# Mutating an antibody Fv against a Planctomycetia protein

The target is a carboxypeptidase regulatory-like domain-containing protein from Planctomycetia, possibly just one domain of it.

Target sequence: MLYCKYAGVLVTAVACLAAAGCGGSGMPTTKVQGAVTFEGGPPPKPGDISFSLVEGTGAAGLPYRPGSGSFGTDGKFEVTSFEKGDGLLPGTYEVRITCLSAPPSQGPLAKLSYVPLDWEAENLVITGDESAITVDYDVPLNKNVRQ

Starting Fv: VH: EVQLQQSGPELVKPGASVKMSCKASGYTFTDYRMHWVKQKPGQGLEWIGYIATKQGIAKYNEKFKGKATLTSDKSSSTAYMELSSLTSEDSAVYYCARFKDNAYWGQGTLVTVSA VL: DIVMTQSPATLSVTPGDRVSLSCRASQSILEYLHWYRQKSHESPRLLIKYAFIRNSGIPSRFSGSGSGSDFTLSINSVEPEDVGVYYCQNTFRHPTTFGSGTKLEIK

The two are predicted to dock like this:
Amino acid sequence: MLYCKYAGVLVTAVACLAAAGCGGSGMPTTKVQGAVTFEGGPPPKPGDISFSLVEGTGAAGLPYRPGSGSFGTDGKFEVTSFEKGDGLLPGTYEVRITCLSAPPSQGPLAKLSYVPLDWEAENLVITGDESAITVDYDVPLNKNVRQ
Amino acid sequence: EVQLQQSGPELVKPGASVKMSCKASGYTFTDYRMHWVKQKPGQGLEWIGYIATKQGIAKYNEKFKGKATLTSDKSSSTAYMELSSLTSEDSAVYYCARFKDNAYWGQGTLVTVSA
Amino acid sequence: DIVMTQSPATLSVTPGDRVSLSCRASQSILEYLHWYRQKSHESPRLLIKYAFIRNSGIPSRFSGSGSGSDFTLSINSVEPEDVGVYYCQNTFRHPTTFGSGTKLEIK
């Protein structure tokens, strides 16, 4: 039972939805964690993993909310939608993995991205029936990256 | 070699529905999304959506939600699109396409909606 | 949605001419930009993928350049078989979107 208590902070009643810590406890997320590997080995550089909800696959009445995580060279990530590490709402998600040798402004992506440009991760299905899941991604290594 | 063979042209009345097919060969059907694209006569290309053939889950362009329904059958390596509540604005050539690892397009299915 | 704007709408040229076709995205799409040619009564054919990479079997007279929001398809010596409509496509985000096309004609 979550109550947004206003004890001693009535001035912020208008901003309760924006400032109160009600968000994480009210959302039926599944915790999502795992690891990214490149051809079975560690990522060459830190990177990001993002989860975009496929429209029409989410639960009725829940917000349209993407998830994301970061990984270091150990490849481990934890997904955040609303609060750090809370995971994802139910639905089917498109997954994008980004791992660059340098910022995108420094040349063509074909020479910067360790993830092949045409590689697509399998969609992730979140049913909402579990409190937590583990998912791993093994990515082909783009060997044309300029060091 | 990779081929996408689409069903033949359709002449239909306004308000009806039509279901067209795209049979894939020359690759593992479930490894690739199947996309659908609309082209009105003399006009450009408009993405309808894709079907993730492994999971059977479709993603739609918002413009086509309620108009198009995408499905697939793994056992026959065939993707389907159904268009509902047809109007003259739905008269077009409809392509199936695979965009990953190369671009392969079906030959198109012409749909003509005639009152 | 990312709007893809192509120019010119029509380009009339003589065989052997060098031409450049423009495509502009309404926001940065990095290099997730592809070029197609569609000949009359045919399906589109992929020419250039990821802004720069010529697709297998595409003649070397076709090349692509650009990044971010401004992209160019170049044909360094137009041949009669190049007649058709050229489309750019964004695949950075869904919905994937196409430009309105540039019609290439031979005088």

The site is largely acidic. A target strand carries Thr92, Glu94, Val95 and Arg96, and the loop from Leu117 to Asn123 presents Asp118, Glu120 and Glu122. Pro108 and Leu109 offer a hydrophobic patch to VL, while Val54 and Glu55 face VH.

Binder residues are labelled VH or VL and numbered sequentially along each chain; unlabelled residues belong to the target. Each mutant is made from, and compared with, the best design so far, called the reference. Every structure and binding outcome here comes from computational prediction, not measurement.

## The Glu94 strand and Glu120

Mutant 1 changes VH Arg33 to Lys, VL Leu30 to Val and VL Phe92 to Met. Predicted affinity decreases sharply. In the reference, VH Arg33 forms salt bridges with Glu94 and Glu120 and hydrogen-bonds to Asn123, VL Leu30 rests against Leu109, and the VL Phe92 backbone bonds to Arg96. The mutant cannot be placed reliably, so the cause is uncertain.

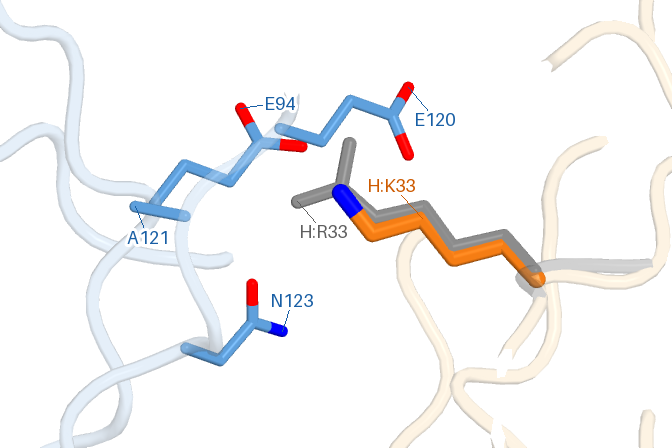
VH Arg33 to Lys, overlaid on the reference pose, with the old side chain gray, the new one orange, and target Glu94, Glu120 and Asn123 blue. Throughout, dashed lines are the polar contacts of just the one model drawn; the discussion ignores those that don't recur across predictions.

Mutant 2, VL Phe52 to Thr with VL His94 to Asn, is expected to be a weaker binder. VL Asn94 preserves the hydrogen bond to Glu94, but the small threonine loses the ring's contact with Pro108. VH Lys65 also stops resting against Glu55. Lost packing is a plausible explanation.

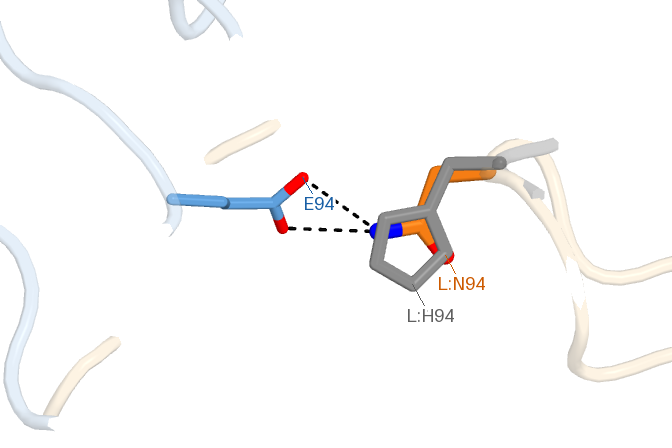
VL His94 to Asn, beside target Glu94.

Mutant 3 combines VH Lys100 to Arg, VL Phe92 to Trp and VL His94 to Phe, and is predicted to boost binding. Where lysine met only Glu120, VH Arg100 lies along Asp118, Trp119 and Glu120, forming a salt bridge with the last. VL Trp92 adds packing against Arg96, and VL Phe94 trades a hydrogen bond to Glu94 for packing. Glu94's salt bridge passes from VH Arg33 to VH Lys59. Broader side chains may cover the site better, though none can be credited alone. This becomes the reference.

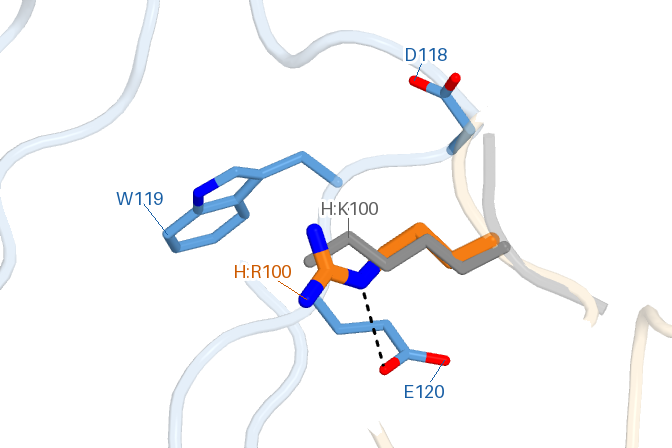
VH Lys100 to Arg, with target Asp118, Trp119 and Glu120.

## Around Asp118 and Arg96

In mutant 4, VH Asp101 to Gly and VL Pro95 to Ser, predicted affinity increases. The aspartate sat near the equally negative Asp118, which glycine only grazes, so repulsion is probably relieved. Neither residue at VL 95 makes steady target contact, but neighboring VL Phe94 now reaches Val95 and Glu120. VH Gln55 loses a hydrogen bond to Glu122. Both mutations carry forward.

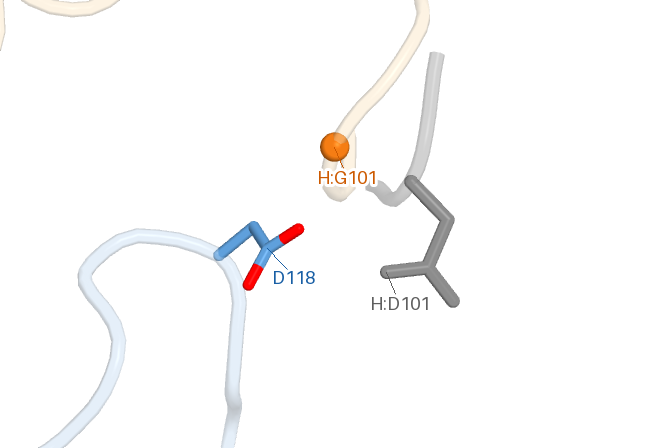
VH Asp101 to Gly, beside target Asp118.

Mutant 5, VH Ala58 to Thr with VL Arg93 to Gln, is expected to be a stronger binder. Neutral glutamine removes a positive charge close to Arg96, plausibly easing another repulsion. VH 58 stays marginal to Val54. VH Tyr50 gains a hydrogen bond to Asn123 and VH Ile57 settles against it, while VH Lys65 loses its salt bridge to Glu55. This is the new reference.

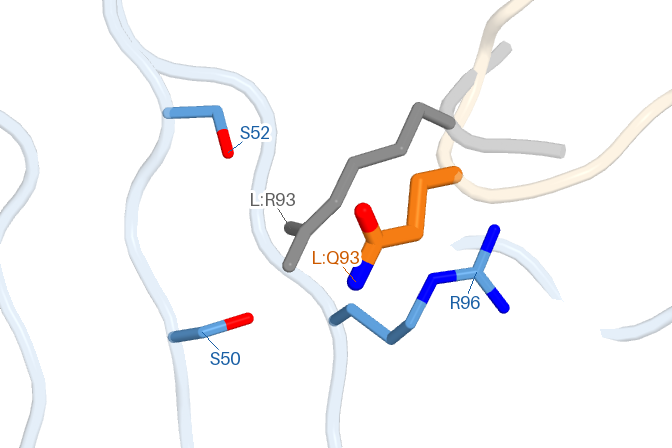
VL Arg93 to Gln, with target Ser50, Ser52 and Arg96.

## CDR-L3 and the neighboring VH loops

Mutant 6 changes VH Tyr50 to Ile and VL Phe94 to Leu, and is predicted to diminish binding greatly. The tyrosine lay against Glu94 and hydrogen-bonded to it and Asn123; isoleucine, shorter and without a hydroxyl, makes no lasting contact. VL Leu94 keeps Glu94 and Glu120 but misses Val95. Either loss could matter.

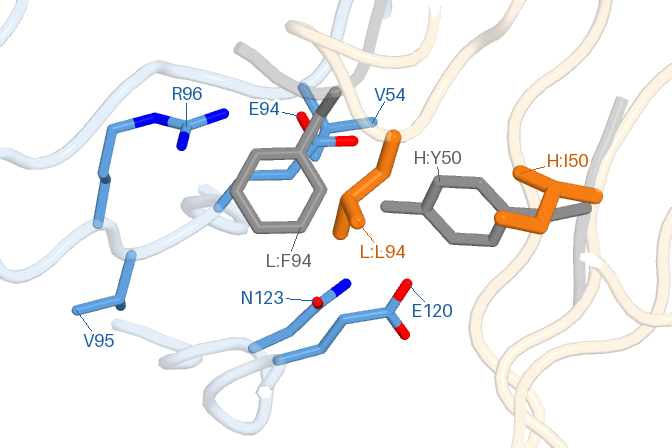
VH Tyr50 to Ile and VL Phe94 to Leu, around target Glu94, Val95, Glu120 and Asn123.

With VH Gly101 to Lys, VL Trp92 to Phe and VL Phe94 to His, mutant 7 leaves predicted affinity about unchanged. The lysine contacts Asp118, while VL 92 loses what had become a faint contact with Arg96. VL His94 retains Glu94 and exchanges packing against Val95 and Glu120 for a hydrogen bond to the Val95 backbone. Gains and losses may cancel, and the reference stays.

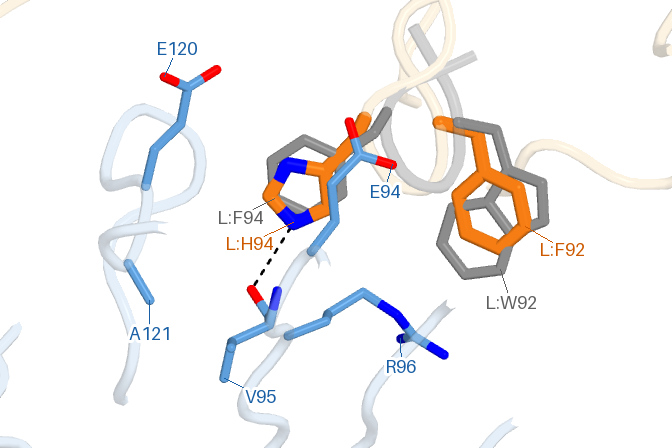
VL Phe94 to His and VL Trp92 to Phe, near target Glu94, Val95, Arg96 and Glu120.

Mutant 8 carries VH Gln55 to Asn, VH Arg100 to Tyr and VL Phe94 to Asn. It is expected to be a much weaker binder. The shorter VH Asn55 loses the hydrogen bond to the Asn123 backbone. VH Tyr100 still covers Asp118 and Trp119, but lacks arginine's Glu120 contact and its bond to the Asp118 backbone. VL Asn94 keeps only Glu94. These losses may compound.

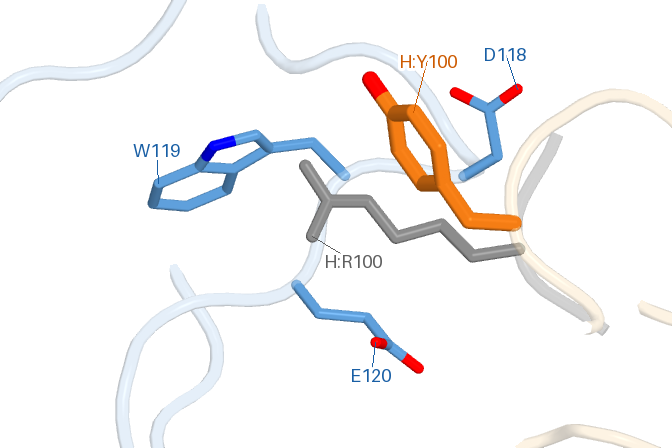
VH Arg100 to Tyr, with target Asp118, Trp119 and Glu120.

For mutant 9, VH Thr58 to Phe, VL Leu30 to Ser and VL Phe94 to Arg, predicted affinity decreases. Small, polar serine gives up most of the hydrophobic contact with Leu109, a likely cost. VL Arg94 still meets Glu94 and Glu120, and bonds to the Val95 backbone instead of packing there. VH Phe58 merely brushes Val54, as threonine did.

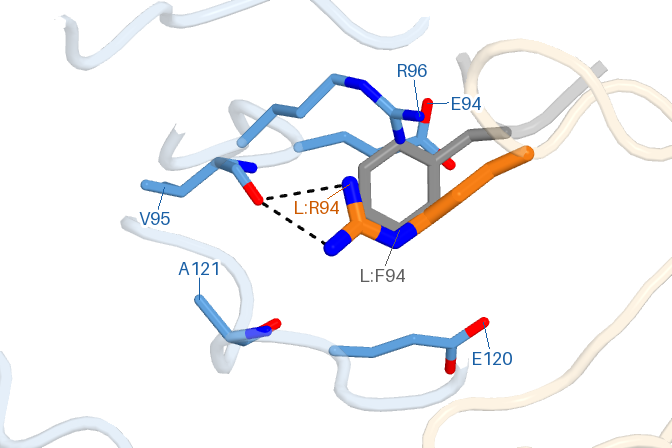
VL Phe94 to Arg, among target Glu94, Val95, Arg96 and Glu120.

## The acidic loop and the Leu109 patch

Mutant 10 changes VH Arg33 to Ser, VH Ile57 to Gly and VL Glu31 to Pro, and predicted affinity decreases steeply. No dependable pose emerges. In the reference, VH Arg33 engages Glu120, Ala121 and Asn123, VH Ile57 covers Thr92 and Asn123, and VL Glu31 hydrogen-bonds to the Leu109 backbone. The replacements probably lack the reach or polar groups for these roles.

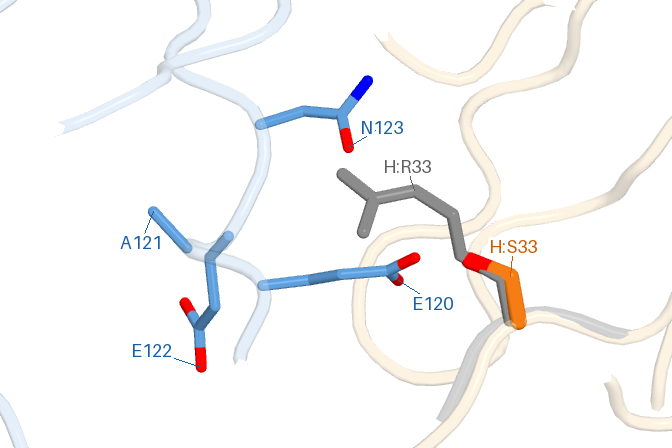
VH Arg33 to Ser, overlaid on the reference pose beside target Glu120 through Asn123.

Mutant 11, VH Arg33 to Gly with VH Lys59 to Glu, is predicted to diminish binding severely. The salt bridges to Glu120 and Glu94 disappear and the Fv sits differently, with VH Gly33 near Glu55 and VH Glu59 against Tyr64. Removing one positive charge and reversing another likely mismatches this acidic surface.

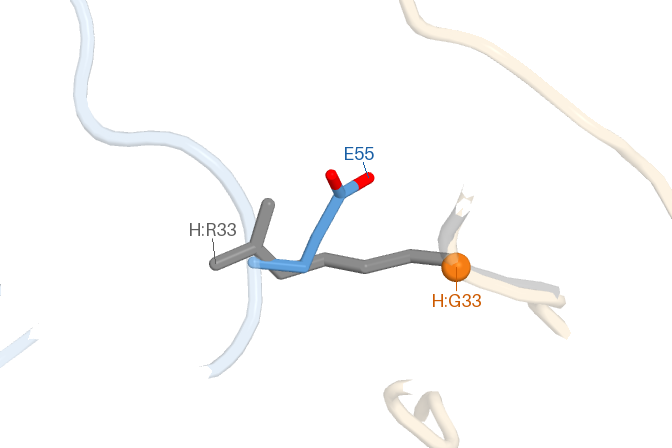
VH Arg33 to Gly near target Glu55, with the reference binder overlaid on the new pose.

Mutant 12 combines VH Arg100 to Thr, VL Tyr32 to Trp and VL Phe94 to Lys. A weaker binder is expected. VH Thr100 hydrogen-bonds to Glu120 but loses Trp119 and the Asp118 backbone bond, and VL Lys94 loses Val95. VL Trp32 extends beyond Leu109 to Arg96 and Leu117, while VL Leu30 comes off Leu109. The added contacts apparently fail to compensate.

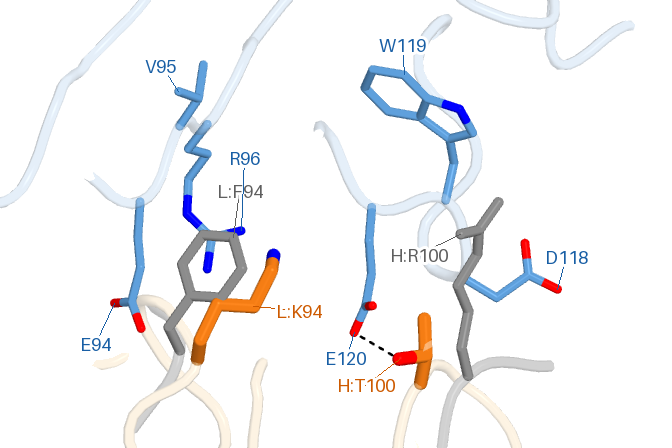
VH Arg100 to Thr and VL Phe94 to Lys, with target Glu94 through Arg96 and Asp118 through Glu120.

In mutant 13, VH Arg33 to His and VL Tyr50 to Trp, predicted affinity decreases greatly. Histidine, shorter and mostly neutral, only skims Glu120 and Asn123. VL Trp50 stays against Leu117 but loses tyrosine's bond to that backbone and its Asp118 contact. VH Tyr50 also releases Asn123. Lost polar interactions seem to outweigh new packing elsewhere against Arg96.

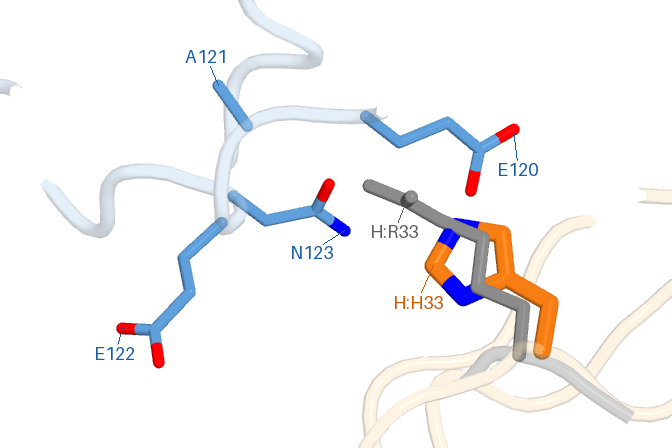
VH Arg33 to His, beside target Glu120 through Asn123.

## From Glu94 to Trp119

Mutant 14, VH Tyr50 to Ala with VL Phe94 to Leu, is expected to be a far weaker binder. Alanine reaches neither Glu94 nor Asn123, and leucine again misses Val95. New salt bridges from VH Arg33 to Glu94 and VH Lys59 to Glu55 do not rescue it. Since mutant 6 shares the leucine, the tyrosine's own contribution remains unresolved.

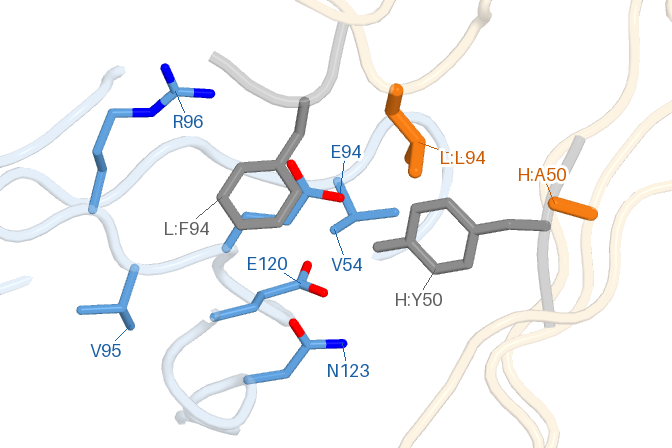
VH Tyr50 to Ala and VL Phe94 to Leu, around target Glu94, Val95, Glu120 and Asn123.

Mutant 15 carries VH Arg100 to Tyr, VL Leu30 to Thr and VL Gln93 to Asp. Predicted affinity holds roughly level. The tyrosine contacts only Glu120, the threonine scarcely reaches Leu109, and the aspartate grazes Glu94. VL Phe94 shifts from Glu120 to Arg96. The contacts do not explain why these losses are tolerated. The reference is retained.

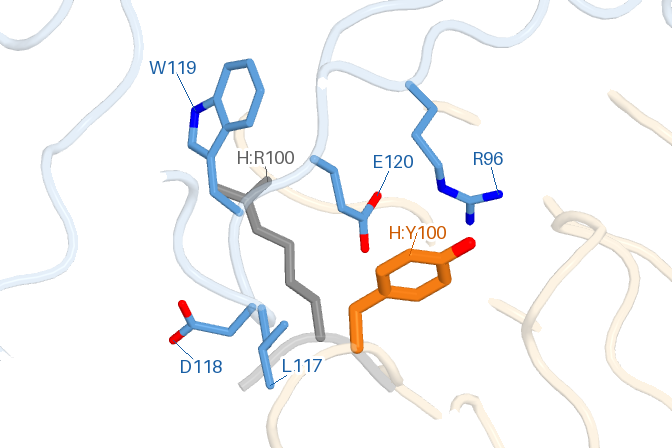
VH Arg100 to Tyr, with target Arg96 and Leu117 through Glu120.

Mutant 16, VH Ile57 to Val with VH Arg100 to Tyr, is expected to bind about as well as the reference, which stays. Valine preserves contact with Thr92 and Asn123, and tyrosine spans Asp118, Trp119 and Glu120. The Asp118 backbone loses its bond to arginine but gains VH Gly101 and VL Tyr50 as partners. Charge at VH 100 thus seems dispensable, pointing to the other mutations in mutant 8.

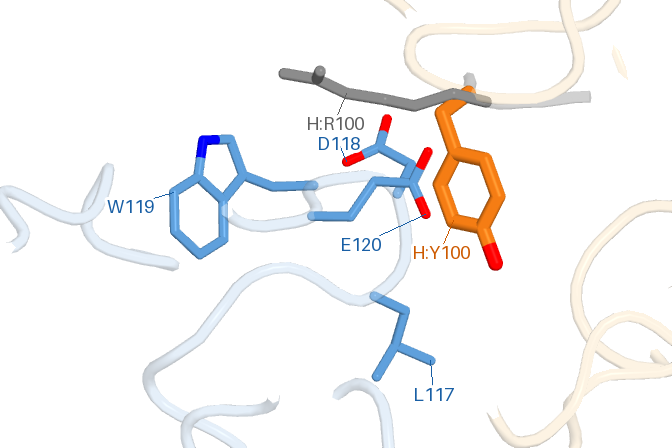
VH Arg100 to Tyr, along target Leu117 through Glu120.

## Beside Asn123 and Pro108

Mutant 17 changes VH Ala52 to Tyr and VL Glu31 to Val, and is predicted to diminish binding sharply. Its placement is unreliable, leaving only the old contacts as clues. Tyrosine may crowd Asn123, which alanine just reached. VL Glu31 lay against Pro108 and Leu109, and a valine side chain cannot reproduce its hydrogen bond to the Leu109 backbone.

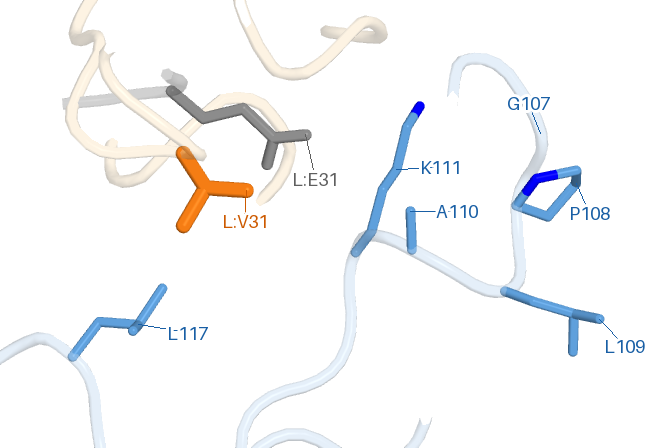
VL Glu31 to Val, near target Pro108, Leu109 and Ala110.

## The whole interface

Mutant 5 is the best design overall, with a confidently modelled interface and far higher predicted affinity than the start. It carries VH Thr58, VH Arg100, VH Gly101, VL Trp92, VL Gln93, VL Phe94 and VL Ser95.

Final Fv: VH: EVQLQQSGPELVKPGASVKMSCKASGYTFTDYRMHWVKQKPGQGLEWIGYIATKQGITKYNEKFKGKATLTSDKSSSTAYMELSSLTSEDSAVYYCARFRGNAYWGQGTLVTVSA VL: DIVMTQSPATLSVTPGDRVSLSCRASQSILEYLHWYRQKSHESPRLLIKYAFIRNSGIPSRFSGSGSGSDFTLSINSVEPEDVGVYYCQNTWQFSTTFGSGTKLEIK

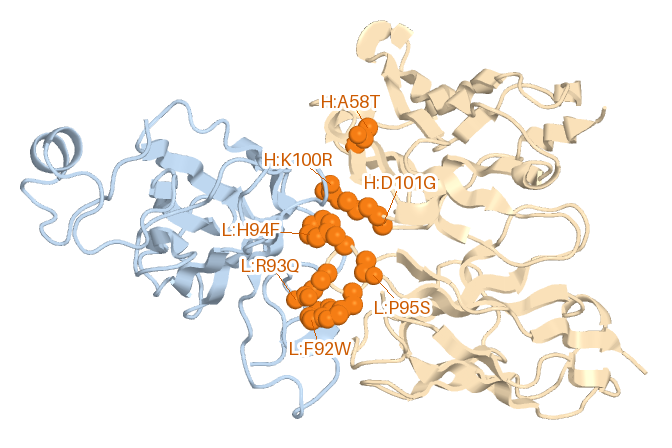
The final complex, with the target pale blue, the binder pale orange and side chains that differ from the start as orange spheres.

Because mutations always come in groups, preferences at single positions are inferences. The predictions favor long, positive side chains facing the glutamates: VH Arg33 at Glu120, VH Lys59 at Glu94 and the untested VH Lys54 at Glu122. They also favor keeping the hydrogen bonds of VH Tyr50, VH Gln55, VL Glu31 and VL Tyr50.

For packing, they favor a broad side chain at VH 100, arginine or tyrosine, and a ring at VL 94, phenylalanine or possibly histidine. Isoleucine or valine suits VH 57, while VL Leu30, VL Tyr32 and VL Phe52 cover the Pro108 and Leu109 patch.

The predictions argue against an acid at VH 101 beside Asp118, a positive charge at VL 93 beside Arg96, and shortening VH Arg33 or VH Tyr50.